# Designing a minibinder for NusG

The target is the transcription termination/antitermination protein NusG.

Target sequence: MSEEVGAKRWYAVHTYSGYENKVKKNLEKRVESMNMTEQIFRVVIPEEEETQVKDGKAKTTVKKTFPGYVLVELIMTDESWYVVRNTPGVTGFVGSAGAGSKPNPLLPEEVRFILKQMGLKEKTIDVELEVGEQVRIKSGPFANQVGEVQEIETDKFKLTVLVDMFGRETPVEVEFDQIEKL

Starting binder: SEELEDLFIYARILARIFEDIYERYVEGGGHFNEDLMEQFRNFIRSLKSFRKRLERFLERLREEEAQQ

This is the structural model for those sequences.
Amino acid sequence: MSEEVGAKRWYAVHTYSGYENKVKKNLEKRVESMNMTEQIFRVVIPEEEETQVKDGKAKTTVKKTFPGYVLVELIMTDESWYVVRNTPGVTGFVGSAGAGSKPNPLLPEEVRFILKQMGLKEKTIDVELEVGEQVRIKSGPFANQVGEVQEIETDKFKLTVLVDMFGRETPVEVEFDQIEKL
Amino acid sequence: SEELEDLFIYARILARIFEDIYERYVEGGGHFNEDLMEQFRNFIRSLKSFRKRLERFLERLREEEAQQ
Repeated sequence: MSEEVGAKRWYAVHTYSGYENKVKKNLEKRVESMNMTEQIFRVVIPEEEETQVKDGKAKTTVKKTFPGYVLVELIMTDESWYVVRNTPGVTGFVGSAGAGSKPNPLLPEEVRFILKQMGLKEKTIDVELEVGEQVRIKSGPFANQVGEVQEIETDKFKLTVLVDMFGRETPVEVEFDQIEKL
Repeated sequence: SEELEDLFIYARILARIFEDIYERYVEGGGHFNEDLMEQFRNFIRSLKSFRKRLERFLERLREEEAQQ
């Protein structure tokens, strides 16, 4: 069984070594200038944190998980393929076996792994958020406040977080995309 | 375990990367040009990161056994 034509999928794109940031920037710019915002969506460079100890000091740095590769979320069409392929620094899509064949998208579990390593999540989380969990509010009047999840209303995409305000626990209602797990 | 599943997925991505390198090698007529050499060096860097993850996983298993 194949997925429907026009489905939004993630693809791996190979770049010249060291060009990942340039490709991301250039592709994002071309998406805007060529009015491709409904076909090409996110461009990410797989990265992870690495802790190094040097001279007895622990230092956390960010490094590329897969150097020379960029992930692009897009609806695969001749047009979107062409725009990506002709972005300076792109050498091709991964999985374009045989001349002219469409590349295979990344598997869902592969995408989840890569985004997880970067601390990124799909917009439609939150099977993984539970009552009693500590979260930080990212935006709104309570930005940067930390609190405990008291109630989750998945049907309404809302949750109640108990925030400590001057020694009093205050319930605040926030949306799922306004929080991050600690 | 979730950590073992992540290692499995990491390994599968690495296999796809190696396959990509091999396909480019074949398309290039069986030669390693400078771009392909650098792609292979990058693959080695990714393998080193994977090795560190495997070692950490084994260390965690030892810690769990010591706590039983």

All structures and effects on binding described here are computed predictions, with no laboratory measurement behind them.

## The two binder helices

Problem: How do the binder substitutions R16->T + S46->N affect the starting design?

Solution: The variant ranks lower, so the start remains the incumbent, the best design so far. On helix 1, R16 forms a salt bridge with target E110 and a hydrogen bond to the target's P105 backbone; the short threonine only grazes target V94. On helix 2, N46 keeps serine's bond to the target's T65 backbone and adds packing on F66. Losing the arginine is the likelier cost.

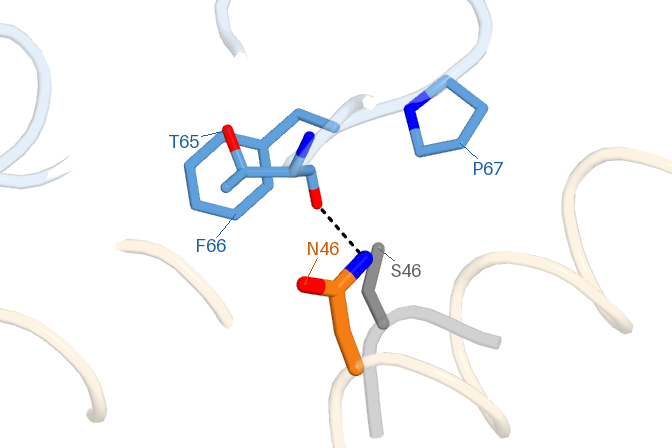
S46->N beside target T65, F66 and P67, with the old side chain gray, the new one orange and target residues blue. Each close-up shows one of several predicted models, with close polar atoms joined by dashes; the text goes by what most predictions agree on, which may be fewer bonds.

Problem: What follows from I9->T + K52->R?

Solution: Computed binding is essentially unchanged, and the incumbent stays. T9 lies against target E109, E110 and F113 just as isoleucine does. R52 preserves the salt bridge to target E50, though it sits near the like-charged target K63.

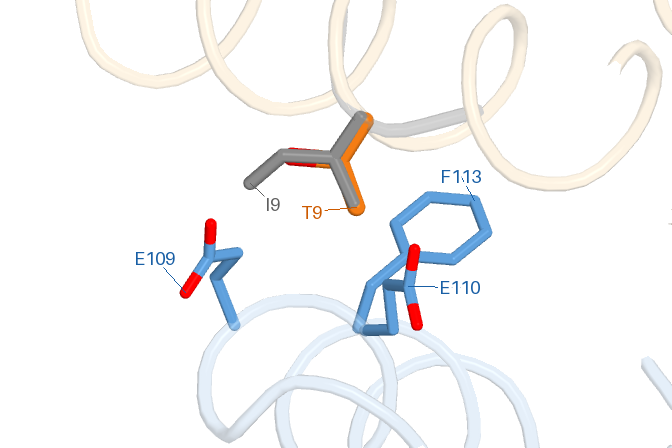
I9->T with target E109, E110 and F113.

Problem: Where does L7->V + Y10->F + S49->N rank?

Solution: It ranks higher and becomes the incumbent. F10 keeps tyrosine's packing on target F66 and F113 and adds T65; a ring without a hydroxyl may suit this largely nonpolar patch. N49 trades serine's hydrogen bond with target K63 for bonds to the backbone of K64 and T65. Position 7 has no lasting target contact either way. The gain cannot be assigned to one substitution.

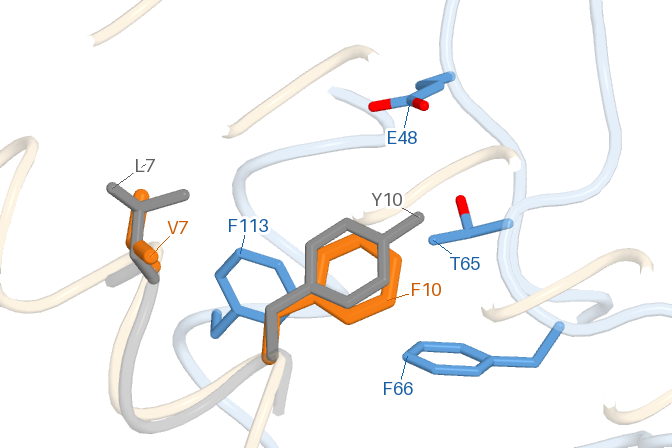
Y10->F and L7->V with target E48, T65, F66 and F113.

## Helix 2 and the interface edges

Problem: How does E27->Q + S46->Q compare with the incumbent?

Solution: Computed binding goes down. Position 27 shifts its hydrogen bond from the target's G98 backbone to that of A97. S46 only brushes the target's T65–P67 loop, whereas Q46 bonds to the T65 backbone and rests on F66. Binder E2 loses its salt bridge to target K116 and F10 leaves target T65, so the longer side chain may disturb the fit.

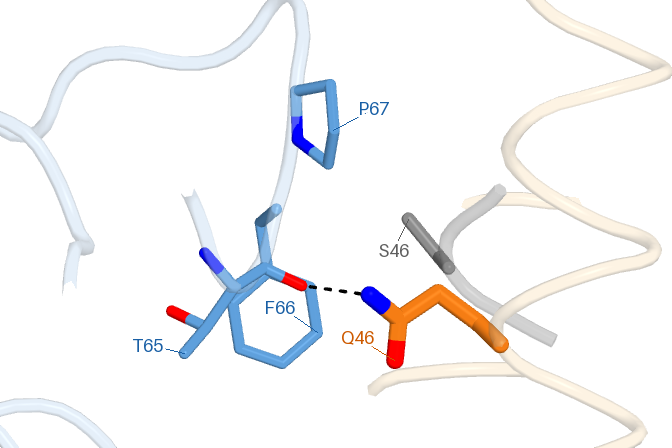
S46->Q with target T65, F66 and P67.

Problem: What does reversing two charges on helix 2, R45->E + R53->E, do?

Solution: The variant ranks lower. E45 still lies on target P67. R53, however, gives up a salt bridge to target E48, a hydrogen bond to Q117 and packing on F113. Its replacement puts a negative charge near target E48, and repulsion probably contributes.

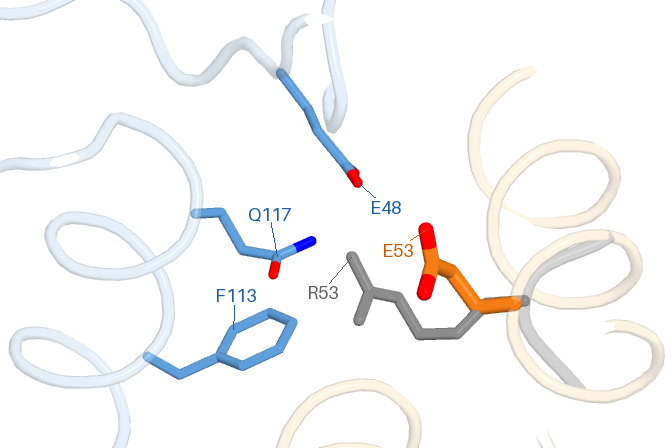
R53->E with target E48, F113 and Q117.

Problem: How does E38->L + S46->Y + K52->A fare?

Solution: It ranks below the incumbent. L38 settles against target S17, and A52 removes a positive charge near target K63. Y46 spreads over target F66, P67 and Y69 and bonds to the P67 backbone. Yet binder F10, E27 and N49 each lose contact, suggesting that the bulky ring may shift its neighbors.

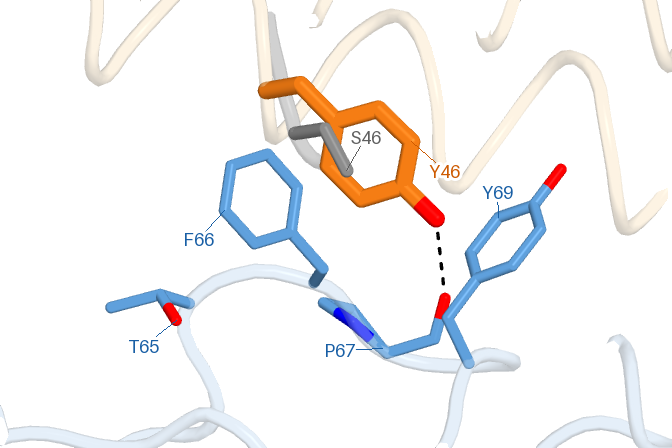
S46->Y with target T65, F66, P67 and Y69.

Problem: What is the effect of L14->R + K52->F?

Solution: Computed binding goes down sharply. The model cannot place this binder reliably, so its new contacts are unknown. In the incumbent, L14 rests on target F66, and a charge there plausibly disrupts a hydrophobic contact. Replacing K52, near target K63, could also contribute.

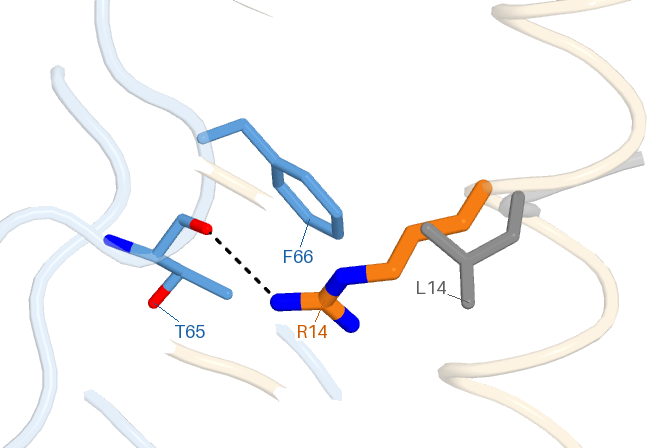
L14->R with target T65 and F66.

Problem: What happens with I9->T + E27->A?

Solution: The ranking holds about level, and the incumbent is kept. T9 still packs on target E110 and F113, though no longer on E109. A27 gives up the hydrogen bond to the target's G98 backbone, which therefore seems dispensable.

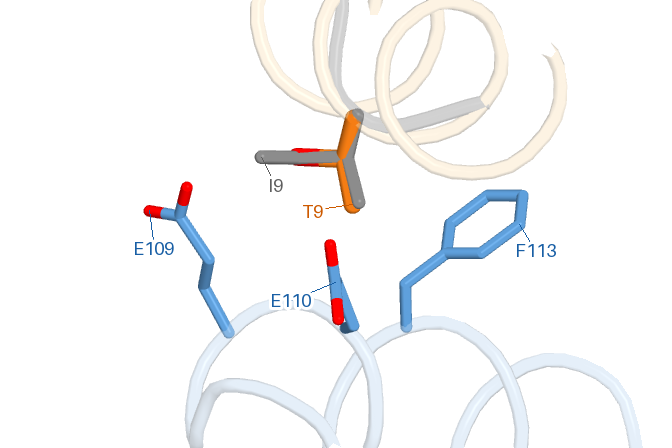
I9->T beside target E109, E110 and F113.

Problem: And with E27->N + E38->R?

Solution: Computed binding goes down. N27 bonds to the target's A97 backbone instead of G98. Where E38 skims target S17, R38 lies against target Y16. These contacts offer no clear reason for the drop.

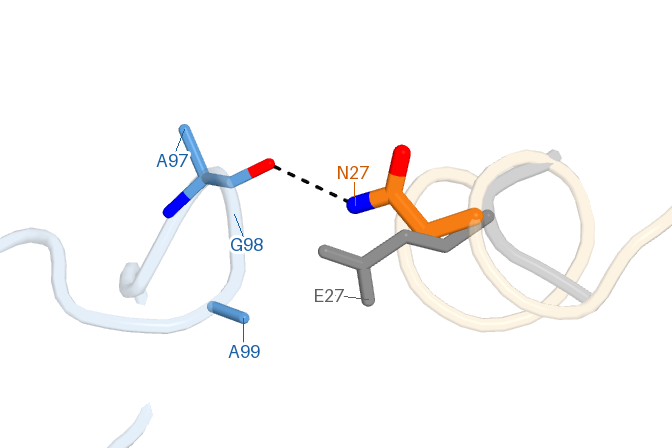
E27->N with target A97, G98 and A99.

## Around the target's H14, Y16 and F113

Problem: Where does D35->L + R53->F, both on helix 2, place the design?

Solution: The variant ranks higher and takes over as incumbent. D35 hardly reaches target Y16, while L35 packs on both Y16 and T91. F53 lies against target F113, giving up arginine's polar links to E48 and Q117, and binder R56 now pairs with target E48. Nonpolar side chains against the target's aromatic rings are a plausible source of the gain, though neither is tested alone.

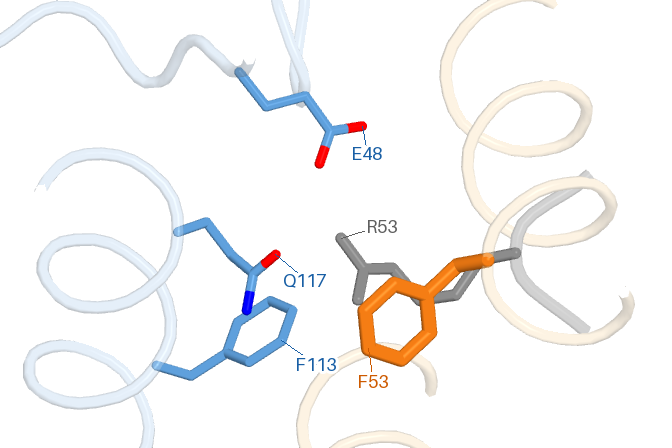
R53->F with target E48, F113 and Q117.

Problem: What comes of D6->E + R16->K + R56->N?

Solution: Computed binding stays about the same, and the substitutions are not kept. E6 holds on to target K116 and F113 but loses the salt bridge to R112. K16 maintains the pairing with target E110, so lysine seems able to stand in for arginine. N56 drops the bridge to target E48 with no evident net cost.

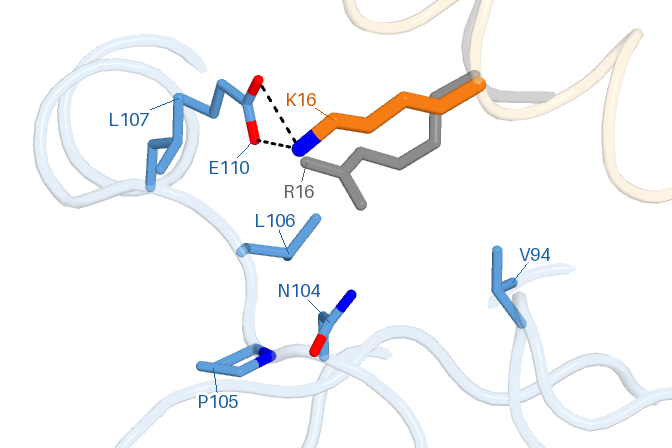
R16->K with target V94, N104 through L107, and E110.

Problem: How does Q39->D + K48->E on helix 2 compare?

Solution: Computed binding goes up, making this the incumbent. Q39 merely rests on target H14, whereas D39 hydrogen-bonds to it. Binder R24 also gains a bond to H14, and binder D20 now bonds to and packs on target Y69. This polar network may explain the gain. The binder's position 48 makes no steady contact before or after, though an indirect effect remains possible.

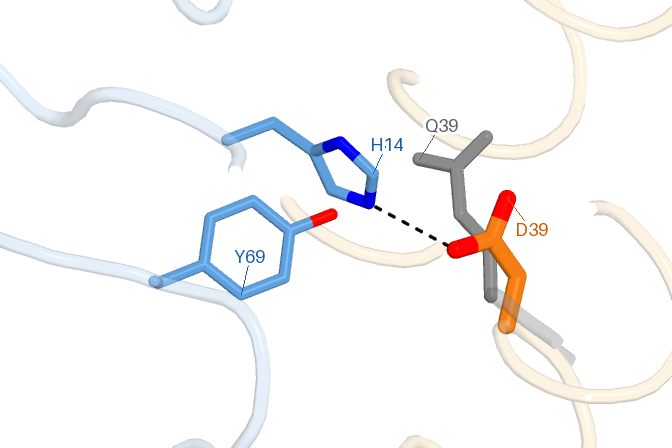
Q39->D with target H14 and Y69.

## Facing the target's F66, Y69 and E110

Problem: What results from N42->Q + S46->I?

Solution: The variant ranks lower. Q42 keeps contact with target P67 and adds S17, while I46 packs on target F66, P67 and Y69. Meanwhile binder L14 loses its packing on F66, and D20 its packing on Y69. The new bulk may displace useful helix 1 contacts.

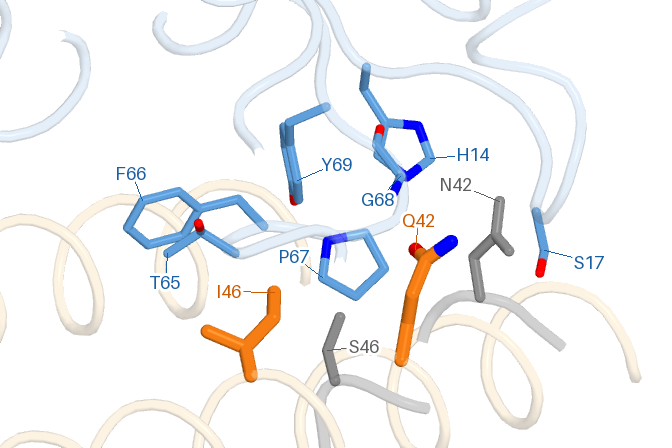
N42->Q and S46->I with target H14, S17 and T65 through Y69.

Problem: How does F10->K + D20->Y on helix 1 rank?

Solution: Far lower. K10 finds a salt bridge with target E48 and still touches F113, but abandons T65 and F66. Y20 packs on target H14, F93 and V94 at the expense of the bond to Y69, which binder R24 also loses. Disrupting either the aromatic cluster or the polar network could account for the fall.

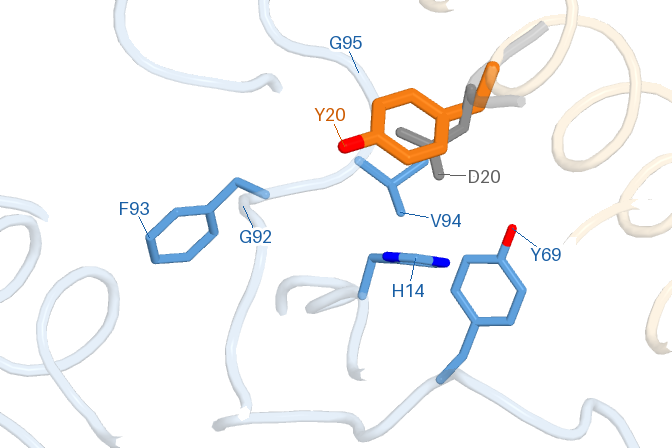
D20->Y with target H14, Y69 and G92 through G95.

Problem: What does R16->S + F53->D do?

Solution: Computed binding goes down. Binder S16 is too short and uncharged to replace the salt bridge with target E110. D53 bonds to target Q117, but leaves F113 and brings a negative charge near target E48. Both losses echo earlier variants at these positions.

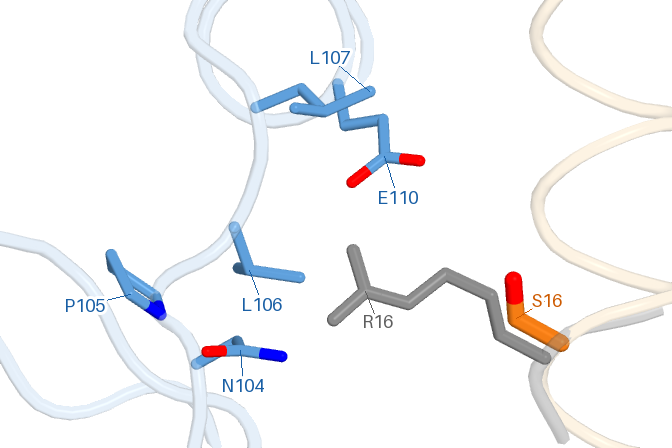
R16->S with target N104 through L107 and E110.

Problem: How do two aromatic substitutions, I17->Y + S46->W, fare?

Solution: The variant ranks well below the incumbent. I17 sits on target F66 and Y69; tyrosine keeps Y69 but exchanges F66 for H14. W46 covers target F66, P67 and Y69 and bonds to the P67 backbone. Binder L14 and D20 lose their packing, as with I46, which suggests crowding.

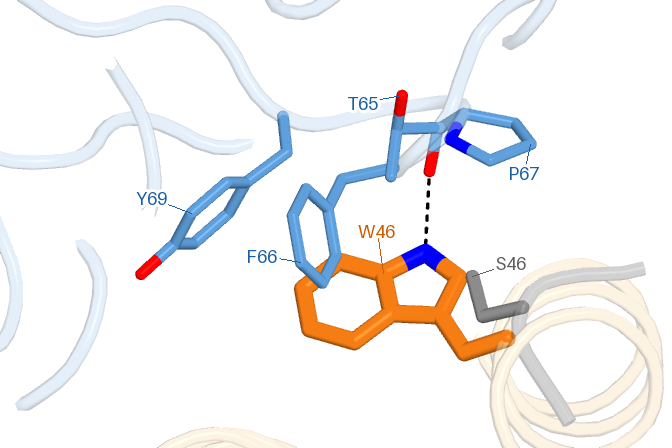
S46->W with target T65, F66, P67 and Y69.

Problem: What is the outcome of E2->M + L14->Y + R16->I on helix 1?

Solution: Computed binding goes down steeply. M2 forfeits salt bridges with target R112 and K116, and I16 loses the one with target E110. Y14 still touches target F66, but binder R24, R45 and N49 all lose contacts. Missing charge pairs and a poorer fit may both contribute.

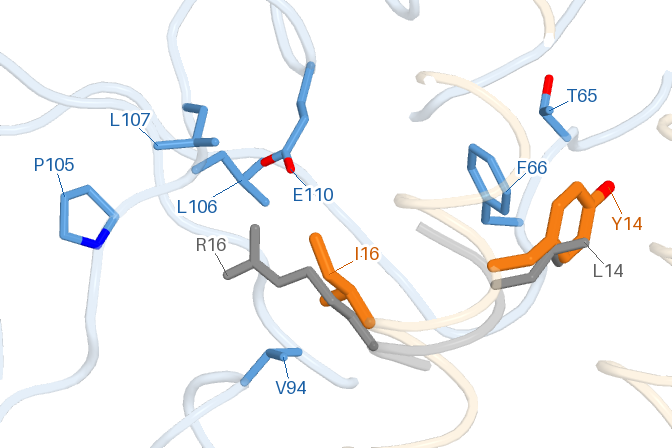
R16->I and L14->Y with target T65, F66, V94, P105 through L107, and E110.

## The whole interface

The best design carries L7->V + Y10->F + D35->L + Q39->D + K48->E + S49->N + R53->F. It ranks far higher than the start, and its interface is predicted with confidence.

Final binder: SEELEDVFIFARILARIFEDIYERYVEGGGHFNELLMEDFRNFIRSLENFRKFLERFLERLREEEAQQ

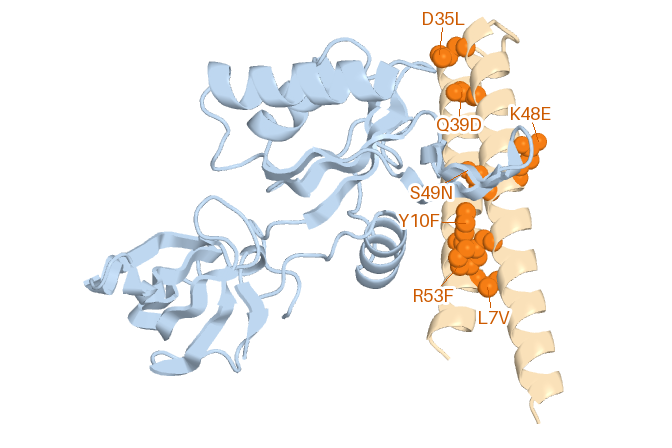
The final complex, with the target pale blue, the binder pale orange and side chains that differ from the start as orange spheres.

The predictions favor a hydrophobic center, with binder F10, I13, L14, I17 and F53 covering target F66 and F113. Nearby, position 9 accepts isoleucine or threonine, and leucine at 35 suits target Y16.

Around that center, they favor matched charges: acidic binder residues at 2 and 6 for target R112 and K116, arginine at 12 for target E109, and arginine or lysine at 16 for target E110. Binder D20, R24 and D39 supply hydrogen bonds to target H14 and Y69, and binder N49 bonds to the target's K64 and T65 backbone.

The predictions disfavor acids at binder position 53, uncharged residues at 16, and charge or added bulk in the center. They also favor keeping the small serine at 46, since every variant with a larger residue there ranks lower despite adding local contacts. Because all these substitutions come in combinations, each single-position preference remains an inference.